Interviewer: The target is a DUF1795 domain-containing protein from Amycolatopsis.

Target sequence: MVATIPVPIEFSLPEGWRSVPPDAVNAEEVAFVALRPPSLKGFTPNITITGELQDRGVPLSQLADEALERLRRGAPDAQLGRRNEVGSADNPGLTQAVRMSLLLDDKPEQLVQLQVFLGMRDTRDESRYAVLQIVLSALAEQFSQVVGDFQNFLSTIRPEGAR

Starting minibinder: KLFQYMFSNQDPKVRKVIEFIEKNEDDSGKSGRYRSNPSPDERLDHYEDVFKDDPAVRKLIKKYRKALKKAKKDGGDEDEVFEKFRKELRKQ

The two are predicted to dock like this:
Amino acid sequence: MVATIPVPIEFSLPEGWRSVPPDAVNAEEVAFVALRPPSLKGFTPNITITGELQDRGVPLSQLADEALERLRRGAPDAQLGRRNEVGSADNPGLTQAVRMSLLLDDKPEQLVQLQVFLGMRDTRDESRYAVLQIVLSALAEQFSQVVGDFQNFLSTIRPEGAR
Amino acid sequence: KLFQYMFSNQDPKVRKVIEFIEKNEDDSGKSGRYRSNPSPDERLDHYEDVFKDDPAVRKLIKKYRKALKKAKKDGGDEDEVFEKFRKELRKQ
Repeated sequence: MVATIPVPIEFSLPEGWRSVPPDAVNAEEVAFVALRPPSLKGFTPNITITGELQDRGVPLSQLADEALERLRRGAPDAQLGRRNEVGSADNPGLTQAVRMSLLLDDKPEQLVQLQVFLGMRDTRDESRYAVLQIVLSALAEQFSQVVGDFQNFLSTIRPEGAR
Repeated sequence: KLFQYMFSNQDPKVRKVIEFIEKNEDDSGKSGRYRSNPSPDERLDHYEDVFKDDPAVRKLIKKYRKALKKAKKDGGDEDEVFEKFRKELRKQ
């Protein structure tokens, strides 16, 4: 029911960010949630992490396309911005920016997501491979204030116990 | 669905958590390293921190800490005990 990350990782939060149990904020589908107060127009910037086991051959671009398709079912106006593929064959990564409308108190607001896909092996069982999906969500007018924090956060993610 | 995440203050439960965090942002939430699969006891610690002002939830946490101790002693399934806690918490 609560999503888990199926490979062991560790990470740190930047200053000002605080984790909460996903159930406490109706986010049972994600494995990890961090919030960055204060809210603006009822929206609080947040970072979420999910992860799933995948076959090693699945391109991250395919997973990113599927994620955008799912977003468009709930937000038909979702627009893909920049997408970058990074890393190596053994440690692939992909980032993509997506913009969409969100109704807050019946008014449309512009939401931006930076979505990051990271492939990694389970250090305890190399036959297991996972793709993590790490997402920063913020209103457009909050985004410049939190994107640096998100980049710092991403730099802390590593396999648990890895060299 | 993988990506959907909007934490709306329109839901009273979510608003209560957000307001608690805004009010208590420094002392109870120490930064540190996080792991992808914290123990059931560490997960309960997290709930206890966020819900420390809710006596019903604190009572529930105490109940399930005892259940976790028993599972550890008896070789039971700690993850199953924690899942029961989550289900009961949702009924609050």

Designer: The structures are computed, so every effect on binding is a prediction rather than a measurement.

Interviewer: What does Phe20Tyr + Ser28Val do for the binder?

Designer: It ranks about level with the start, which remains the current lead. Binder Phe20 only grazes target Arg18, and tyrosine finds no lasting partner. Position 28 brushes the same arginine as either serine or valine, so both sites seem peripheral.

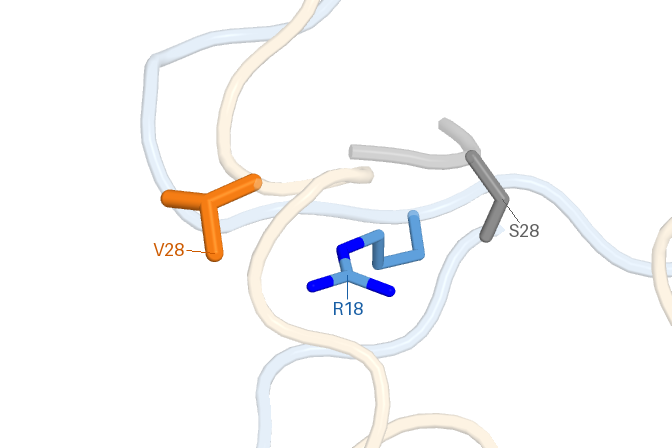
Ser28Val beside target Arg18, with the old side chain overlaid in gray, the new one in orange and the target in blue. Dashes in these pictures mark polar contacts in a single prediction; a bond that most other predictions lack is treated as absent in the text.

Interviewer: How about Phe7Tyr + His46Tyr + Tyr47Val?

Designer: That variant ranks far lower, and the model cannot place it reliably. In the current lead, Phe7 nestles among target Val25, Ala27, Val33 and Leu35, while binder His46 and Tyr47 hydrogen-bond to target Ser19 and Asp23, respectively. Burying a hydroxyl or disturbing those bonds could be costly, but the effects cannot be separated.

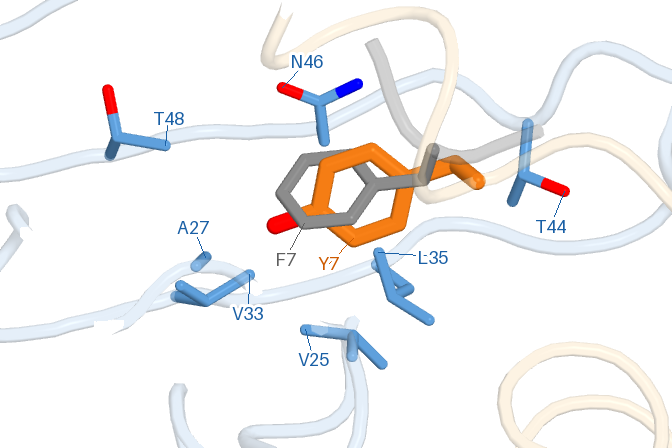
Phe7Tyr among target Val25, Ala27, Val33 and Leu35.

Interviewer: And Asn9Tyr + Lys13Val + Ser28Trp + Ser36Leu?

Designer: By the model, it is far less likely to bind. No trustworthy arrangement emerges, so I have only the old contacts: binder Asn9 hydrogen-bonds to target Ser39 and Gly42, and binder Ser36 to the backbone of target Val7 and Ile9. Larger side chains may not fit these spots.

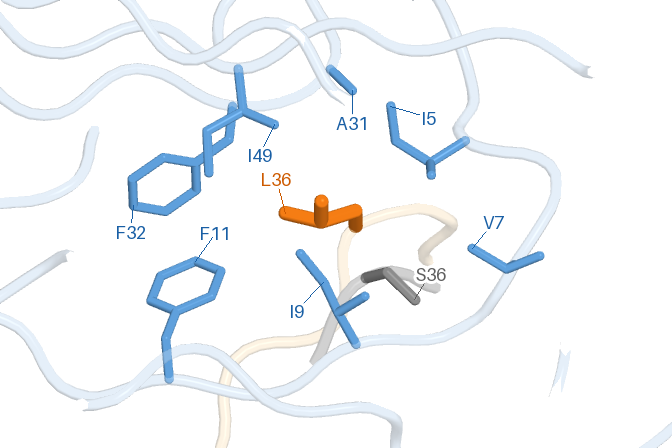
Ser36Leu near target Ile5, Val7, Ile9 and Phe11.

Interviewer: What happens with Phe3Ala + Ile21Leu + Arg33Lys?

Designer: The ranking hardly moves, so the start stays. Binder Ala3 gives up contact with target Leu71, while Leu21 still rests against the target's Arg18 and Val20. Lysine at 33 loses arginine's hydrogen bonds to target Ser12 and Thr156. Those may be dispensable, or offset by binder Ile18 newly meeting target Leu35 and Thr44.

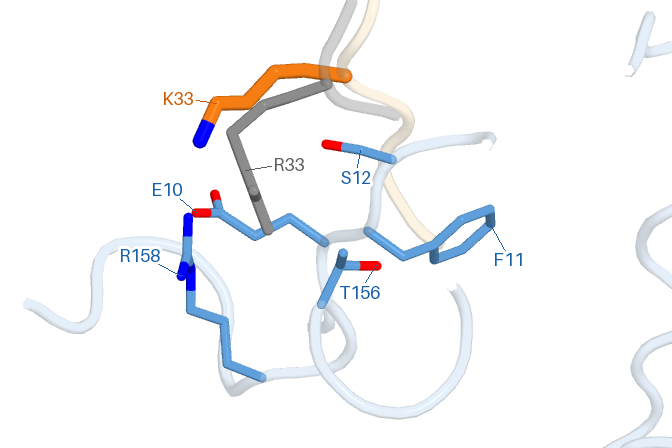
Arg33Lys beside target Glu10, Phe11, Ser12 and Thr156.

Interviewer: Where does Phe3Leu + Tyr5Lys + Ser36Tyr land?

Designer: It comes out behind in the prediction. Binder Leu3 only skims target Leu71, though Lys5 gains a backbone hydrogen bond to target Asn26. Tyrosine at 36 reaches target Ala31 and Phe32, while binder Arg33 loses target Phe11, Ser12 and Thr156. The ring may be displacing its own loop.

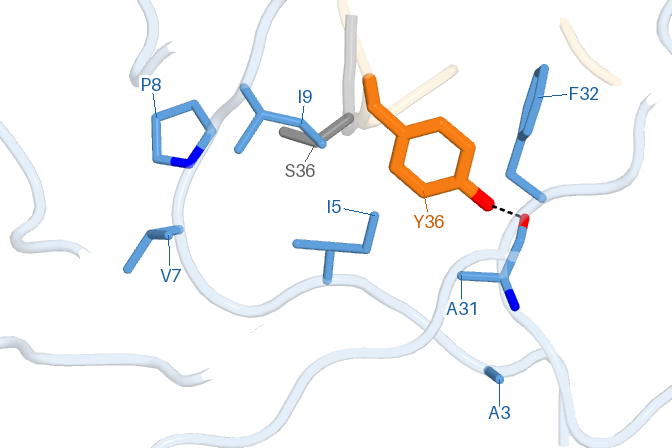
Ser36Tyr among target Ile5, Ile9, Ala31 and Phe32.

Interviewer: What about Gln4Leu + Ser36Val + Arg86Asn?

Designer: This is expected to be a stronger binder and becomes the current lead. Binder Gln4 has no stable partner, whereas leucine lies against target Met100 and Leu111. Valine at 36 sheds serine's hydrogen bonds but keeps target Ile5 and Ile9 and adds Phe11. Both plausibly help by covering nonpolar surface. Binder Asn86 hydrogen-bonds to target Asp23, whose salt bridge passes from binder Arg86 to Arg43. No single substitution can take the credit.

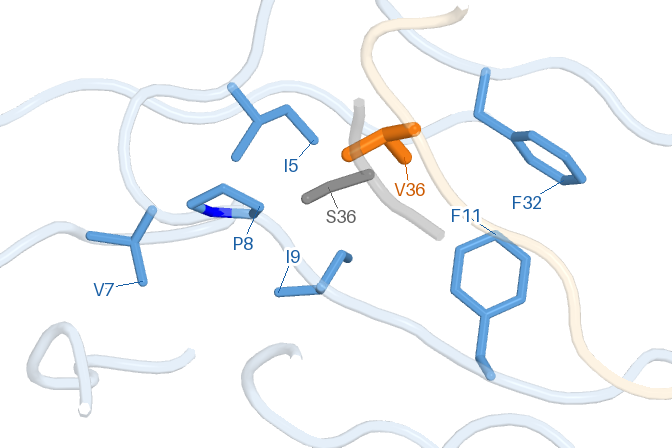
Ser36Val among target Ile5, Pro8, Ile9 and Phe11.

Interviewer: How does Gln10Lys + Gly32Asn compare with that?

Designer: It ranks higher and takes over as the current lead. Lysine turns a hydrogen bond with target Asp105 into a salt bridge, pairing opposite charges. Binder Asn32 makes a backbone hydrogen bond to target Ser12, which glycine merely brushes. Binder Met6 also engages target Thr44 and Leu104, so the gain may be shared.

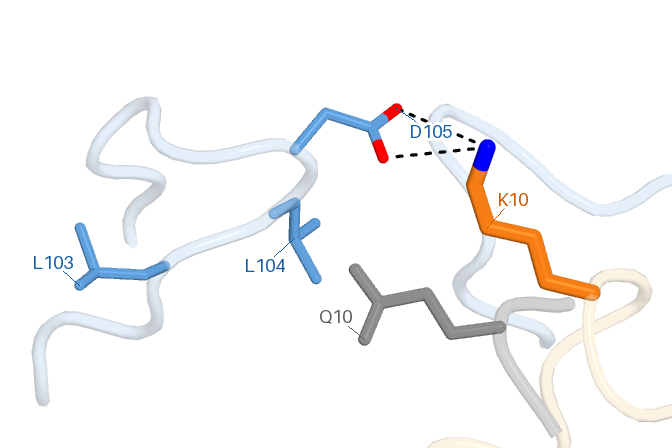
Gln10Lys near target Leu103, Leu104 and Asp105.

Interviewer: And Phe7Met + Glu22Asp + Asp79Pro?

Designer: It falls far behind in the prediction. Methionine keeps target Val25, Leu35 and Asn46 but misses Ala27, Val33 and Thr48, suggesting that a broad ring fills this site better. The shorter binder Asp22 nearly loses target Pro37. Position 79 has no persistent contact either way, but proline could disrupt the binder's helix there.

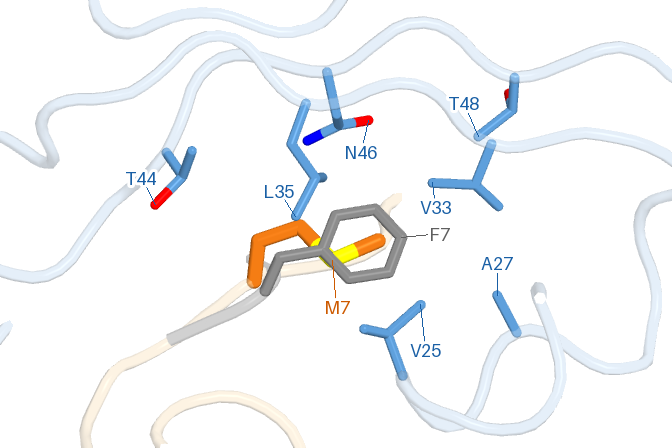
Phe7Met among target Val25, Val33, Leu35 and Asn46.

Interviewer: What comes of Phe3Tyr + Leu4Val + Tyr5Glu + Tyr47Phe?

Designer: It is expected to be a much weaker binder. Positions 3 and 5 lose their backbone hydrogen bonds to target Gln113 and Asn46, and binder Met6 leaves target Phe43, Thr44 and Leu104, suggesting a shifted N-terminal loop. Phenylalanine at 47 keeps tyrosine's packing but, lacking the hydroxyl, drops the hydrogen bonds to target Asp23 and Ala24.

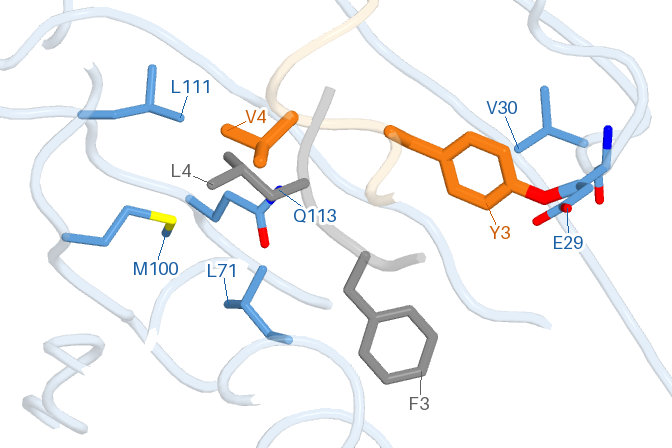
Phe3Tyr + Leu4Val near target Val30, Met100, Leu111 and Gln113, with the old binder overlaid on the new pose.

Interviewer: How does Leu2Lys + Asn9Ser + His46Leu + Glu83Gln fare?

Designer: It ranks far below the current lead. Leucine at 46 still covers target Ser19, Val20 and Pro21 but cannot reproduce histidine's hydrogen bonds to that serine. Salt bridges to target Arg18 and Asp23 also disappear. These losses are plausible causes, since binder positions 2 and 83 keep their contacts and Ser9 gains a backbone bond with target Gly42.

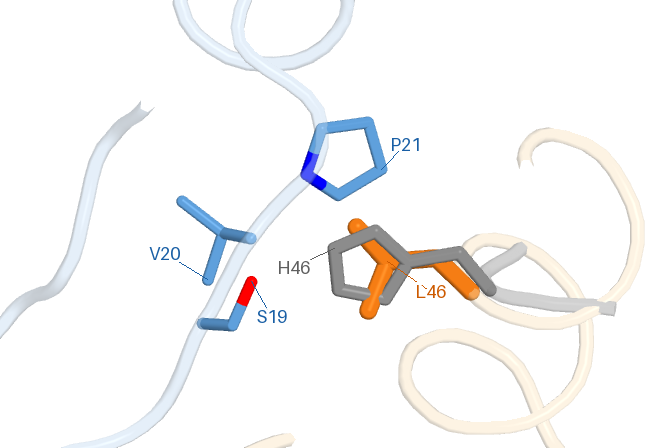
His46Leu beside target Ser19, Val20 and Pro21.

Interviewer: What about Leu2Lys + Phe3Ser + Phe20Ala + Lys87Glu?

Designer: That variant comes out ahead in the prediction and is now the current lead. Serine at 3 sits against target Leu71, where phenylalanine meets target Ala67, Arg70 and Gln133. The backbone bonds from binder positions 2 and 3 to target Glu29 and Gln113 persist, and positions 20 and 87 have no regular partner before or after. The contacts do not clearly explain the gain.

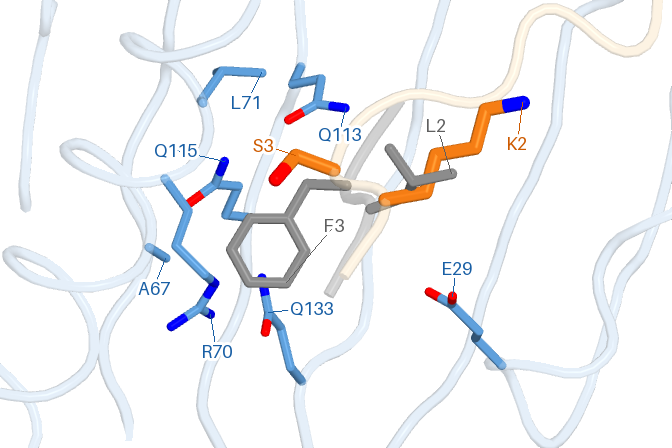
Leu2Lys + Phe3Ser near target Glu29, Arg70, Leu71 and Gln113.

Interviewer: And Met6Arg + Ile21Met?

Designer: The model makes it much less likely to bind. Binder Met6 lies against target Phe43 and Leu104 and pairs backbones with target Thr44. Arginine abandons these for target Ala27 and a salt bridge with Glu29, while binder Lys2 and Ser3 lose their backbone bonds. Methionine at 21 loses target Val20 and a backbone bond to Arg18. The new charge pair apparently cannot compensate.

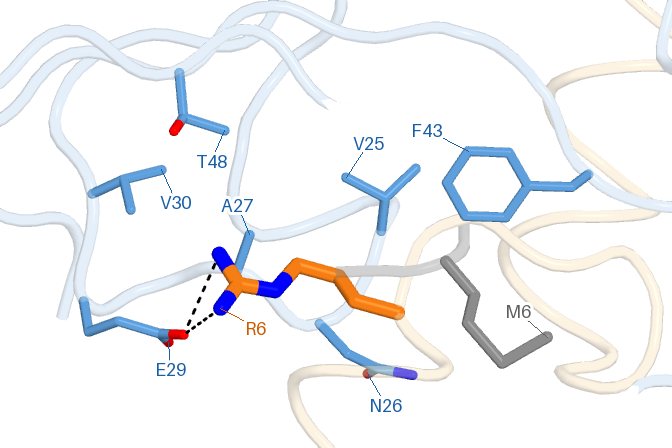
Met6Arg near target Ala27, Glu29 and Phe43.

Interviewer: Where does Met6Ala + Tyr34Leu + Asn37Asp + His46Tyr rank?

Designer: Far lower. Binder Ala6 cannot reach target Leu104. With leucine at 34, backbone pairing moves from target Phe11 to Ile9, as though the loop has slid. Binder Asp37 loses the hydrogen bond to target Ile5, and tyrosine at 46 exchanges the bonds to target Ser19 for bonding to the Val20 backbone. Any of these could contribute.

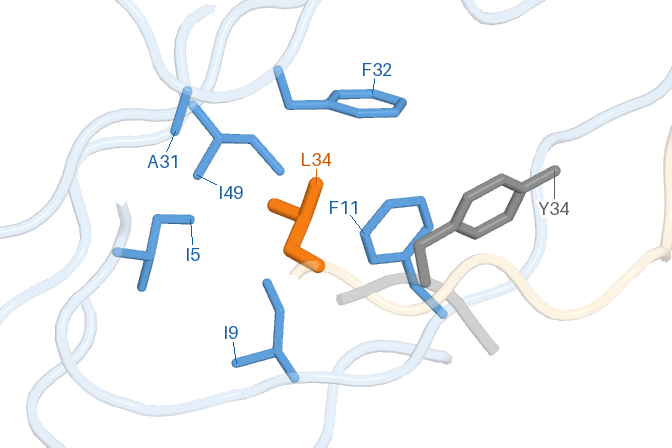
Tyr34Leu among target Ile5, Ile9, Phe11 and Phe32, with the old binder overlaid on the new pose.

Interviewer: What does Tyr5Leu + Lys10Arg + Val14Leu + Tyr34Met do?

Designer: The prediction puts it far behind. Leucine at 5 loses tyrosine's hold on target Ala27, Val30 and Asn46. Arginine at 10 keeps the charge but not the salt bridge to target Asp105. Binder Leu14 still meets target Val25, and Met34 retains its backbone pairing but loses target Ser12 and Ser19. Both tyrosines may supply coverage that the replacements lack.

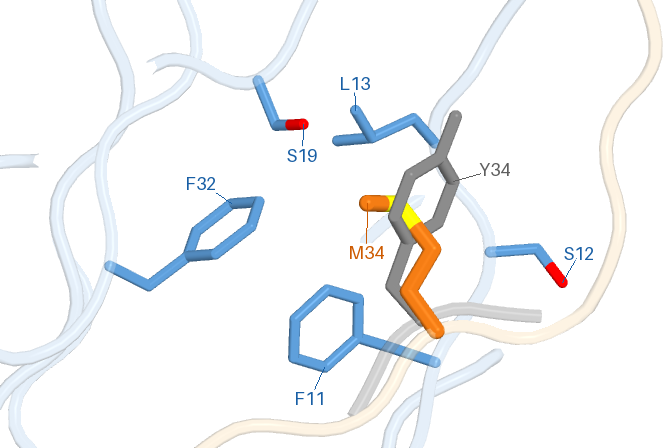
Tyr34Met among target Phe11, Ser12, Leu13, Ser19 and Phe32.

Interviewer: How about Glu25Trp + Asp26Ser + Val36Tyr + Phe82Ser?

Designer: It is expected to be a far weaker binder. Tyrosine at 36 reaches target Ala31 but gives up valine's packing with target Pro8, Ile9 and Phe11. Binder Arg33 loses target Phe11 and Ser12, as in the earlier Tyr36 variant, which again suggests crowding. Binder Trp25 meets target Gly16, while positions 26 and 82 lose only faint contacts.

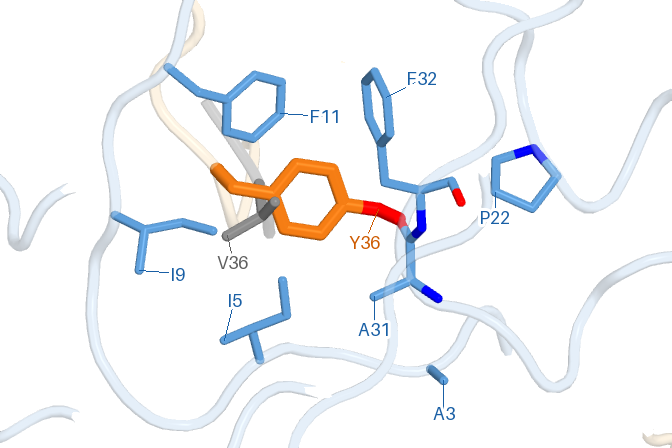
Val36Tyr among target Ile5, Ile9, Phe11 and Ala31.

Interviewer: Which design is best overall?

Designer: The one carrying Leu2Lys + Phe3Ser + Gln4Leu + Gln10Lys + Phe20Ala + Gly32Asn + Ser36Val + Arg86Asn + Lys87Glu. It ranks far above the start, with a confidently predicted interface.

Final sequence: KKSLYMFSNKDPKVRKVIEAIEKNEDDSGKSNRYRVNPSPDERLDHYEDVFKDDPAVRKLIKKYRKALKKAKKDGGDEDEVFEKFNEELRKQ

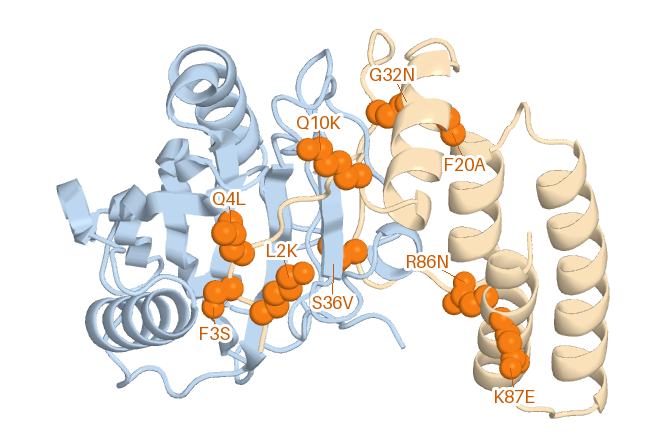
The final complex, with the target pale blue, the binder pale orange and side chains that differ from the start as orange spheres.

Interviewer: So what does this target want from a binder?

Designer: The substitutions come in groups, so individual preferences are inferences. In the binder's N-terminal loop, the predictions favor backbone hydrogen bonds supported by nonpolar packing: Leu4 against target Leu111, Tyr5 against target Ala27 and Val30, Met6 against target Phe43 and Leu104, and Phe7 among target Val25, Val33 and Leu35. Lysine at 10 complements target Asp105.

Further along, they favor an aromatic Tyr34 over target Phe11, Leu13 and Phe32, and a compact, nonpolar Val36 beside target Ile5 and Ile9. In the binder's helices, Ile21 covers target Val20 and Leu35, while His46 and Tyr47 combine ring packing with hydrogen bonds to target Ser19 and Asp23.

The predictions disfavor variants with bulk at binder position 36, charge at 5 or 6, replacements for the rings at 7, 34, 46 and 47, or proline at helical position 79.